The target was a Cnu family protein from Enterobacteriaceae: MTALDYLMKFRKISSSESLEKLFDHLNYTLTDNNELMNMYRAADHRRAELVSGGRLFDLGCVPKSVWRYVL

The starting design was an antibody Fv: VH: QVQLQQSGPELVKPGVSVKISCKASGYDLTLLHMYWVKQRPGQGLEWIGWINLRADDTKYNEKFKGKATLTADTSSSTASMQLSSLTSEDSAVYFCARGVYFYIDYWGQGTSVTVSS VL: DIVLTQSPASLAVSLGQRATISCRASESLIKLSLNVLNWYQQKPGQPPKLLIYRASTLQSGIPARFSGSGSRTDFTLTINPVEADDVATYYCQQMKDEPFTFGSGTKLEIK

The predicted pose of the binder on its target:
């Protein structure tokens, strides 16, 4: 799955608790490094959207100033 | 395979500087935080700081401001830490470590720095 | 700075028994409704290895005999049953607030 495919899955979720639950499941079950990196990119992107009051950004378009709130 | 390969041991005199390198392979260095951690012999672990290439930002533990400088070179997939004005208190093993949201999942093998007078 | 107090400093446990390691934080470790407390294992001459993240989530590839529990300020790492490969020093770590801090460590030995 691509990073966009994972992002669309995470976008069905609007709370940090539910997001991290799905992340934990995927982090445990995925073993391929490319899949994990696609999933990680998508998860961090959704974390950035949630800390921005739910504002949506296109993949690769999260402002650098937002990234400092995604640790 | 995710790997963080650090540069070799350093034996140096007080007052000099050293630069520790950390080459990342098996993932894109620009997508995750790189942490740096100090461990003195027989003692615990201290967070030095992180570099985050997504945000083009670095953060330092106040204890290490002026001591440590964190940089990265994306073309070589290498993060580096320079330690300046070394004293015996800087003798330690130093780790680079990859961060995933709220935790660290991979660590480099460590670089021993020994400062002797 | 957030202080993490580990107890005991060392313990000796028979093979097949339970080991329990405590980590107490000087303030609540809740951020975004998550307990931001991690557990690492370190063997001599090796880097730390992640065991448990966010208090209770087992890292992929870590045996199920490792578990984490607790919330807010009081956290526990449990190893059950203890095996010879578990001889190491164990550290808790918080990532709620900078500077990110580690506990002083707990050395596990087999008696």
């Amino acid at each position: 799955m691509t990073a966009l495919d994972y992002l669309m899955k995470f976008r069905k979720i609007s709370s940090s608790e539910s997001l991290e639950k799905l992340f934990d499941h995927l982090n445990y079950t995925l073993t391929d490094n490319n899949e994990l990196m696609n999933m990680y990119r998508a998860a961090d992107h959704r974390r950035a959207e949630l800390v921005s009051g739910g504002r949506l950004f296109d993949l690769g378009c999260v402002p650098k100033s937002v990234w400092r709130y995604v640790l | 395979q995710v790997q963080l390969q650090q540069s070799g041991p350093e034996l140096v005199k007080p007052g000099v500087s050293v630069k520790i390198s950390c080459k990342a392979s098996g993932y894109d260095l620009t997508l995750l935080h790189m942490y740096w951690v100090k461990q003195r012999p027989g003692q615990g672990l201290e967070w030095i700081g992180w570099i985050n290439l997504r945000a083009d930002d670095t953060k330092y533990n106040e204890k290490f401001k002026g001591k440590a400088t964190l940089t990265a070179d994306t073309s070589s997939s290498t993060a580096s830490m320079q330690l300046s004005s070394l004293t015996s208190e800087d003798s330690a093993v130093y780790f680079c470590a990859r961060g995933v949201y709220f935790y660290i999942d991979y660590w480099g093998q460590g670089t021993s720095v020994t400062v002797s007078s | 700075d957030i202080v993490l107090t580990q107890s005991p400093a060392s313990l000796a446990v028979s093979l097949g028994q339970r080991a329990t390691i405590s980590c107490r934080a000087s303030e609540s470790l809740i951020k975004l409704s998550l307990n931001v407390l991690n557990w690492y294992q370190q063997k001599p001459g090796q880097p730390p290895k992640l065991l448990i993240y966010r208090a209770s989530t087992l890292q992929s590839g870590i045996p199920a005999r490792f578990s984490g529990s607790g919330s807010r300020t009081d956290f526990t790492l449990t190893i059950n049953p203890v095996e010879a490969d578990d001889v190491a020093t164990y550290y808790c770590q918080q990532m709620k607030d900078e500077p990110f801090t580690f506990g002083s460590g707990t050395k596990l030995e087999i008696k």

The site was mostly helical. In the starting complex, the light chain covered the target's Glu20, Asp24, Asn27 and Tyr28, while the heavy chain reached Phe23, Met37, Tyr40, Asp44, Arg47 and the C-terminal stretch from Lys64 to Leu71. Residues are numbered sequentially along each chain, not by an antibody scheme.

All structures, and all judgments of whether binding rose, fell or held, were computed rather than measured. Each mutant was made from the best design so far, and its substitutions were carried forward only where stated.

The first mutant changed heavy-chain leucine 31, which rested against the target's Met37, to phenylalanine. Our model estimated that this diminished binding. No reliable pose emerged, so the idea that a rigid ring fitted poorly here remained conjecture.

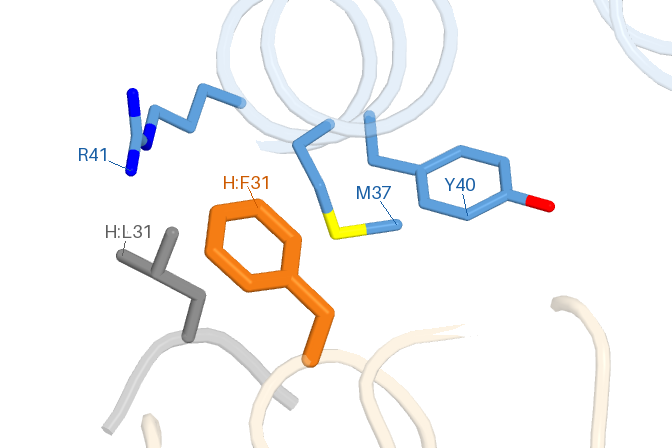
Heavy-chain leucine 31 to phenylalanine near the target's Met37, Tyr40 and Arg41, with the old side chain gray, the new one orange and target residues blue. In every panel, a dashed line is a polar contact in that particular model; a bond that most other predictions lack is treated as absent in the text.

The next mutant changed heavy-chain histidine 33 to phenylalanine, heavy-chain alanine 55 to tyrosine and light-chain leucine 58 to valine. The old residues lay against the target's Leu71, against Trp67 and just within reach of Tyr28, respectively. The predicted interaction kept about the strength of the best design so far. The antibody adopted a different pose, in which Tyr55 hydrogen-bonded to the target's Asp44 and leaned on Leu71, while Phe33 and Val58 had no consistent partner. Gains and losses may have cancelled.

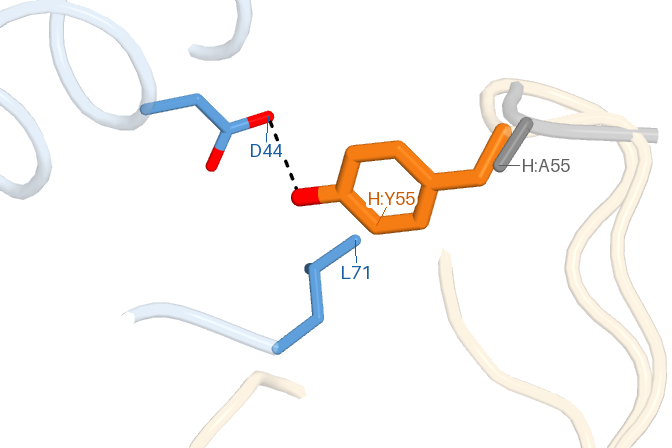
Heavy-chain alanine 55 to tyrosine near the target's Asp44 and Leu71, with the old binder laid onto the new pose.

In CDR-H3, heavy-chain phenylalanine 102, which only grazed the target's Leu71, was changed to arginine. This mutant was expected to bind far more tightly, and it became the best design so far. Arg102 hydrogen-bonded to the backbone of Leu71. Heavy-chain Asp56 and Asp57 also reached the target's Arg68, and Val100 met Phe23, although Tyr101 left Glu20. Because Leu71 ends the target chain, a positive, hydrogen-bonding side chain plausibly suited its terminal carboxylate better than a nonpolar ring.

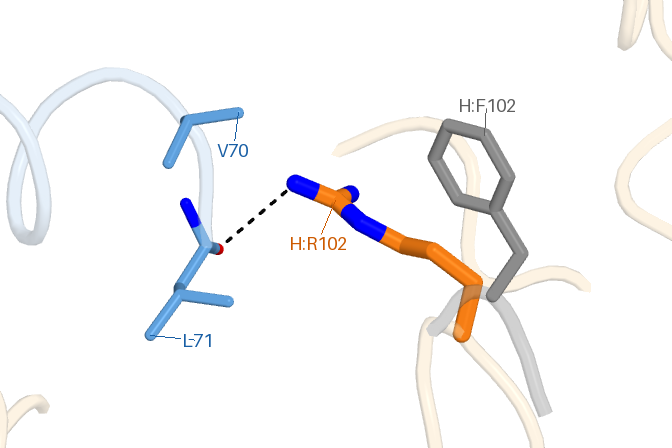
Heavy-chain phenylalanine 102 to arginine beside the target's Val70 and Leu71.

Heavy-chain aspartate 105, in marginal contact with the target's Tyr40, was then changed to leucine. Our model estimated that the substitution weakened binding. Leu105 came no closer to engaging Tyr40, and despite new contacts elsewhere, heavy-chain Leu31 and Leu32 lost the target's Met37. The aspartate may have mattered by supporting the shape of CDR-H3.

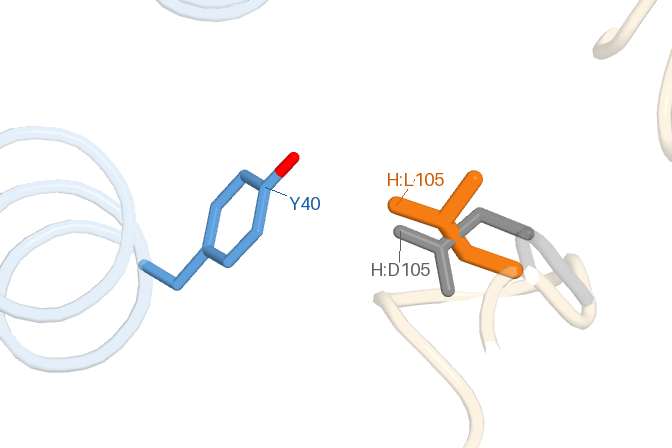
Heavy-chain aspartate 105 to leucine near the target's Tyr40.

Three light-chain substitutions came together: leucine 32 to aspartate, leucine 58 to isoleucine and serine 60 to threonine. Leu32 had brushed the target's Ser16 and Val51, Leu58 had brushed Tyr28, and Ser60 had rested on Tyr28. The computed interaction gained strength, and all three were carried into the best design so far. Thr60 hydrogen-bonded to the backbone of the target's Asn27, while Asp32 and Ile58 stayed peripheral. The heavy chain also adjusted, bringing Trp50 onto the target's Leu71 and Tyr101 back to Glu20. This mutant alone could not show which substitution helped.

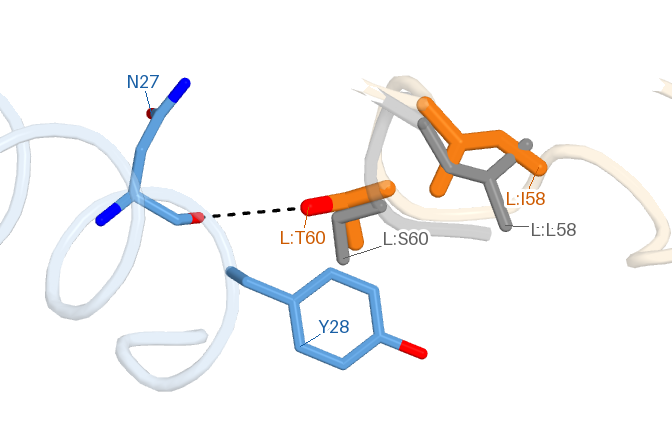
Light-chain serine 60 to threonine and leucine 58 to isoleucine near the target's Asn27 and Tyr28.

Heavy-chain alanine 55, now nestled against the target's Lys64 and Trp67, was changed to leucine. The mutant was predicted to bind far less tightly than the best design so far. The pose changed, and Leu55 lay on the target's Leu71 instead. Tyrosine here had also accompanied a new pose, suggesting that the original arrangement had little room for bulk. Unlike tyrosine, leucine could offer no compensating hydrogen bond to Asp44.

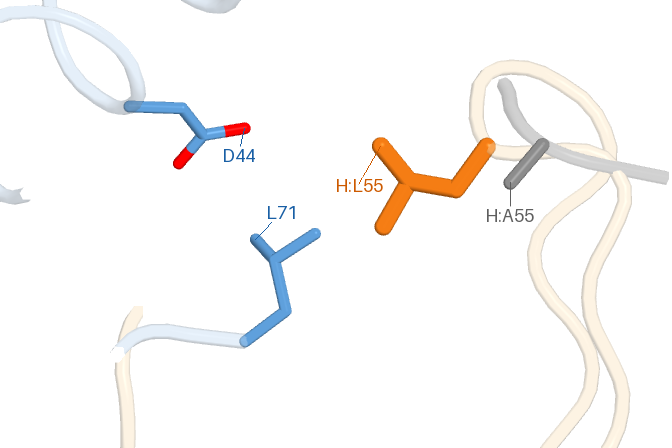
Heavy-chain alanine 55 to leucine near the target's Asp44 and Leu71, with the old binder laid onto the new pose.

Nearby, heavy-chain asparagine 52, which skimmed the target's Trp67, was changed to tyrosine. Our model estimated that this reduced binding. Tyr52 did settle against Trp67, but heavy-chain Arg54 moved close to the target's like-charged Arg41, and Tyr101 and Arg102 lost contacts with Leu71. The added ring probably cost more by displacing its neighbors than it gained in packing.

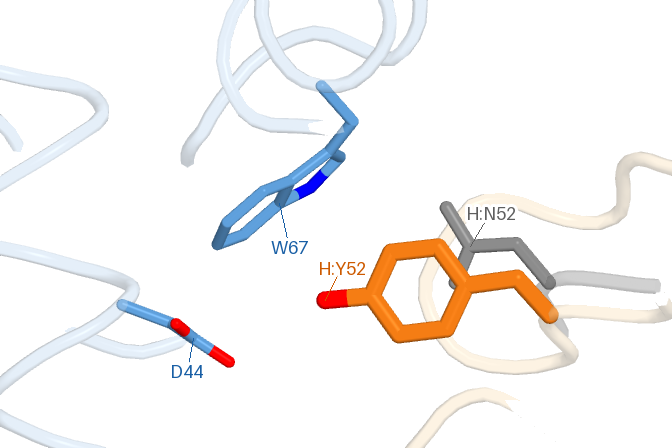
Heavy-chain asparagine 52 to tyrosine near the target's Asp44 and Trp67.

Another mutant changed heavy-chain tyrosine 27 to phenylalanine, light-chain tyrosine 53 to glutamate and light-chain methionine 95 to alanine. Tyr27 had lain on the target's Met37, the framework residue Tyr53 had hydrogen-bonded to Asp24 and Asn27, and Met95 had grazed Leu71. The modelled interaction lost much of its strength. Phe27 kept Met37 and Ala95 had no lasting contact, while Glu53 gave up both hydrogen bonds and put a negative charge beside Asp24. That repulsion was a likely contributor, though it was not isolated.

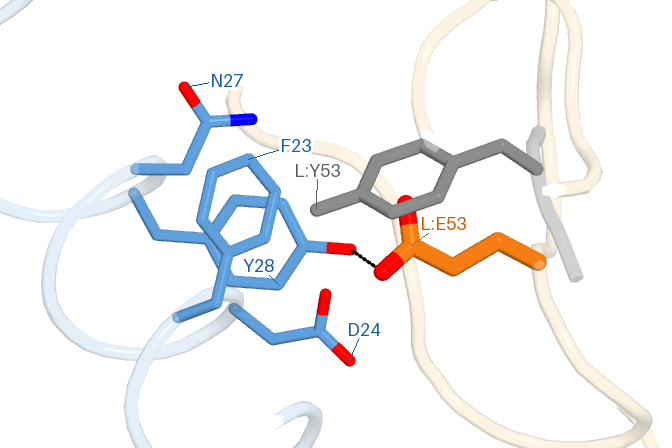
Light-chain tyrosine 53 to glutamate among the target's Phe23, Asp24, Asn27 and Tyr28.

In the heavy chain, glycine 26 and tyrosine 27 were each changed to aspartate, and arginine 54 to proline. Gly26 had been at the edge of the target's Asn33 and Tyr27 against Met37, while Arg54 had formed a salt bridge with Asp44 and lain along Trp67. The mutant was expected to bind far less tightly. Its pose could not be placed with confidence. Losing the salt bridge, putting a charge by Met37 or constraining CDR-H2 with proline could each have contributed.

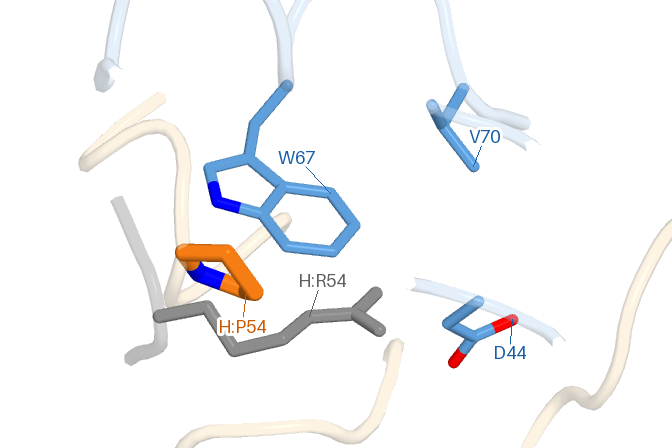
Heavy-chain arginine 54 to proline near the target's Asp44, Trp67 and Val70.

The following mutant combined heavy-chain tyrosine 27 to phenylalanine with light-chain tyrosine 53 to aspartate and threonine 60 to arginine. The old residues contacted the target's Met37, its Asp24 and Asn27, and its Asn27 backbone, respectively. Our model estimated that the set greatly diminished binding. Phe27 again kept Met37, and Arg60 bonded to the backbones of the target's Asn27 and Leu30, but Asp53 made no stable contact. Suspicion fell again on the loss of Tyr53, although the other substitutions could not be cleared.

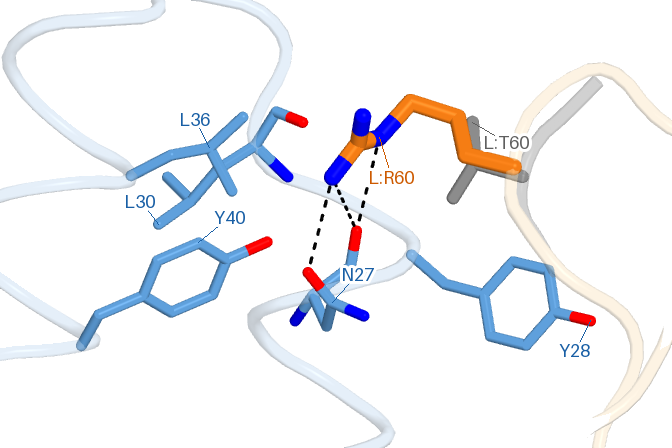
Light-chain threonine 60 to arginine near the target's Asn27, Tyr28, Leu30, Leu36 and Tyr40.

Heavy-chain histidine 33, which sat against the target's Leu71, was changed to tryptophan. The predicted interaction lost strength against the best design so far. Trp33 touched both Leu71 and Asp44, but heavy-chain Ala55 left the target's Lys64, and Arg102 traded its backbone-to-backbone hydrogen bond with Leu71 for one from its side chain. The larger ring may have crowded the target's C-terminus.

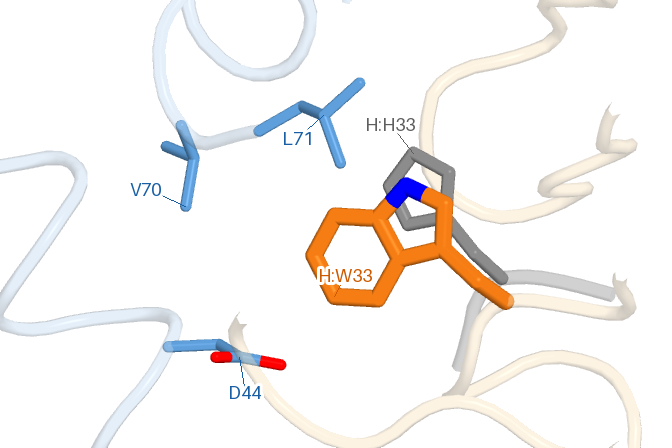
Heavy-chain histidine 33 to tryptophan near the target's Asp44, Val70 and Leu71.

A further heavy-chain mutant changed leucine 31 to methionine, histidine 33 to phenylalanine and lysine 59 to glutamate. Leu31 had contacted the target's Met37 and Arg41, His33 had contacted Leu71, and Lys59 had sat near the like-charged Arg68. The mutant was expected to bind less tightly. Met31 and Phe33 kept the old partners, and Glu59 removed the charge conflict without pairing with Arg68. The Arg102 bond shifted as it had with tryptophan 33, and light-chain Phe100 lost the target's Leu71. A disturbed fit around Leu71 was plausible, but no single substitution could be blamed.

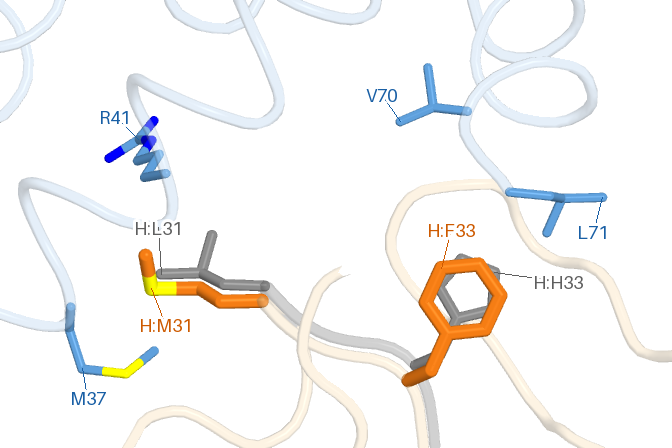
Heavy-chain leucine 31 to methionine and histidine 33 to phenylalanine near the target's Met37, Arg41, Val70 and Leu71.

Heavy-chain alanine 55 to leucine was next paired with light-chain tyrosine 53 to tryptophan and arginine 54 to phenylalanine. Ala55 had touched the target's Lys64 and Trp67, Tyr53 had bonded to Asp24 and Asn27, and Arg54 had formed salt bridges with Glu20 and Asp24. Our model estimated a large drop in binding. In an altered pose, Leu55 lay on the target's Leu71, Trp53 on Glu20, Lys21 and Asp24, and Phe54 on Glu20. Rings were probably poor replacements for polar bonds on this acidic patch, but Leu55 alone had already caused a large predicted loss.

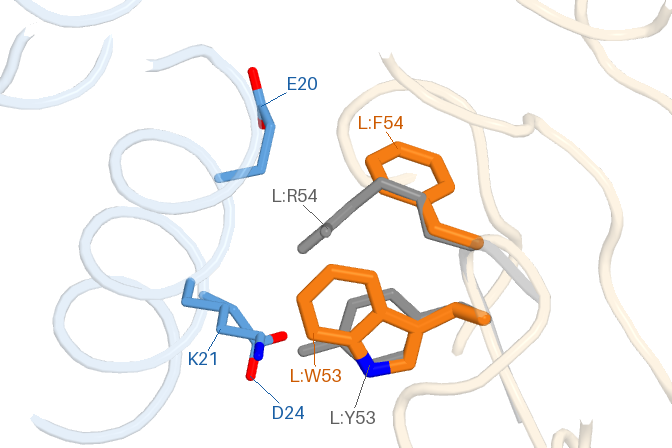
Light-chain tyrosine 53 to tryptophan and arginine 54 to phenylalanine near the target's Glu20, Lys21 and Asp24, with the old binder laid onto the new pose.

Light-chain tyrosine 53 to tryptophan was then tested alone, replacing the hydroxyl-bearing ring that bonded to the target's Asp24 and Asn27. The computed interaction was far weaker than that of the best design so far. Trp53 lay against Phe23, Asp24 and Asn27 but formed neither hydrogen bond, and heavy-chain Tyr103 lost the target's Phe23. Together with the acidic replacements, this suggested that the position needed tyrosine's particular size and hydroxyl placement.

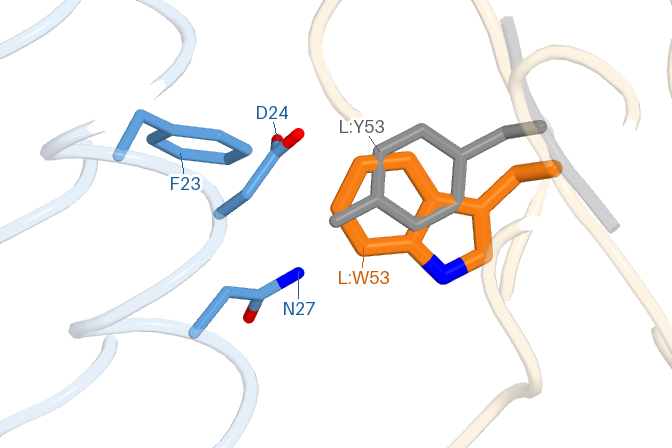
Light-chain tyrosine 53 to tryptophan against the target's Phe23, Asp24 and Asn27.

Another combination changed heavy-chain arginine 54 and tyrosine 103 to isoleucine, and light-chain arginine 54 to valine. The heavy-chain arginine had paired with the target's Asp44 and the light-chain one with Glu20 and Asp24, while Tyr103 had rested on Phe23 and hydrogen-bonded to Asn27. The mutant was predicted to bind far less tightly. No dependable pose was found. Short nonpolar side chains could supply none of those polar bonds, which probably mattered, though their separate costs were unknown.

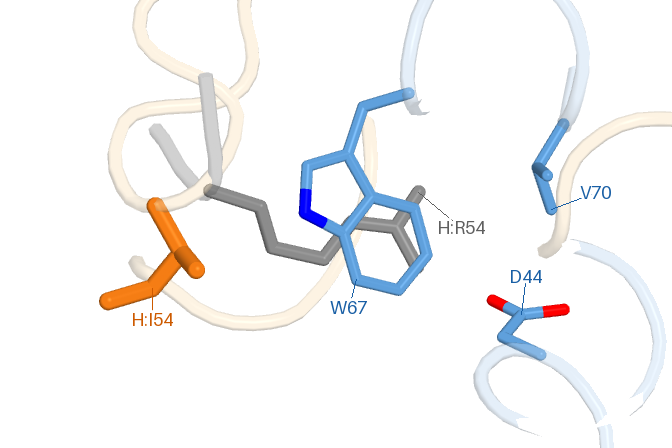
Heavy-chain arginine 54 to isoleucine near the target's Asp44, Trp67 and Val70, with the mutant laid onto the earlier design's pose.

Heavy-chain arginine 102 to tyrosine and tyrosine 103 to arginine were combined with light-chain aspartate 32 to leucine. Arg102 had held the target's Leu71, Tyr103 had engaged Phe23 and Asn27, and Asp32 had skimmed Ser16. Our model estimated that binding fell sharply. Tyr102 preserved the packing and backbone bond with Leu71, and Leu32 reached the target's Val51, but Arg103 only grazed Phe23 and Asp24. Losing the ring at 103 or the charge at 102 could explain the fall, as could undoing Asp32.

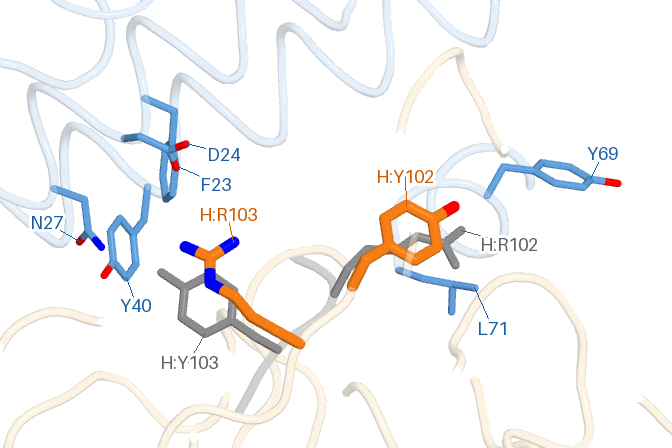
Heavy-chain tyrosine 103 to arginine and arginine 102 to tyrosine near the target's Phe23, Asp24, Asn27, Tyr40, Tyr69 and Leu71.

Light-chain threonine 60, hydrogen-bonded to the backbone of the target's Asn27, was returned to serine. The predicted interaction kept about the same strength, and threonine was retained. Ser60 rested on the target's Tyr28 instead. The hydrogen bond therefore appeared dispensable, and the earlier light-chain gain more likely involved Asp32, Ile58 or both, whose slight contacts did not explain it.

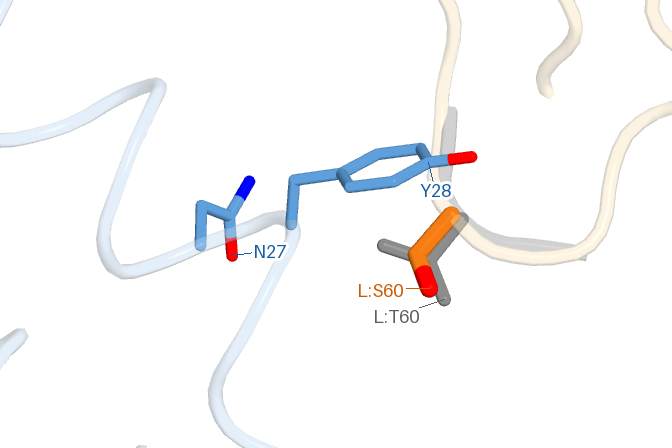
Light-chain threonine 60 to serine beside the target's Asn27 and Tyr28.

The best design overall carried heavy-chain Arg102 and light-chain Asp32, Ile58 and Thr60. It had a confidently modelled interface and was predicted to bind far more tightly than the starting design.

Its sequence was: VH: QVQLQQSGPELVKPGVSVKISCKASGYDLTLLHMYWVKQRPGQGLEWIGWINLRADDTKYNEKFKGKATLTADTSSSTASMQLSSLTSEDSAVYFCARGVYRYIDYWGQGTSVTVSS VL: DIVLTQSPASLAVSLGQRATISCRASESLIKDSLNVLNWYQQKPGQPPKLLIYRASTIQTGIPARFSGSGSRTDFTLTINPVEADDVATYYCQQMKDEPFTFGSGTKLEIK

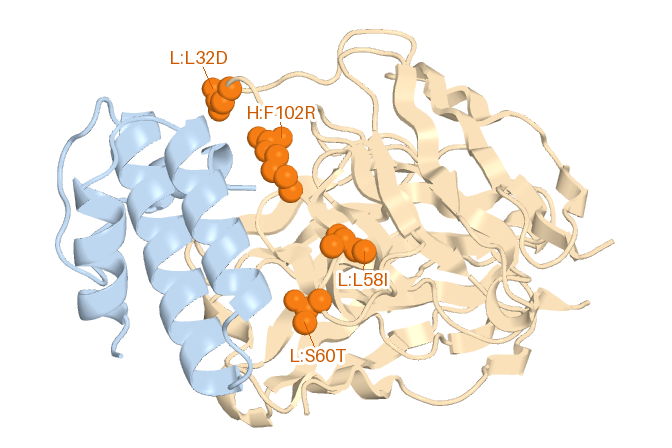
The whole final complex, with the target pale blue, the binder pale orange and side chains that differ from the start shown as orange spheres.

The predictions favored a binder that held both the target's C-terminus and its acidic helix face. At the target's Leu71, they favored arginine at heavy-chain 102, the clearest single gain, with heavy-chain His33, Trp50 and Tyr101 and light-chain Phe100 around the leucine. At the target's Asp24 and Asn27, they favored tyrosine at light-chain 53, since every mutant that replaced it fared far worse.

Support was less direct for arginine at position 54 of both chains, facing the target's carboxylates, and for heavy-chain Tyr103 over Phe23, because these were changed only in combinations. The favored design also set heavy-chain Tyr27, Leu31 and Leu32 against the target's Met37, and Asp56 and Asp57 opposite Lys64 and Arg68. Either serine or threonine served at light-chain 60.

The predictions argued against acidic side chains beside the target's Asp24, against leucine in place of heavy-chain Asp105, and against added bulk in the form of heavy-chain Phe31, Trp33, Tyr52 or Leu55. On this target, extra packing was generally not expected to repay a disturbed polar contact.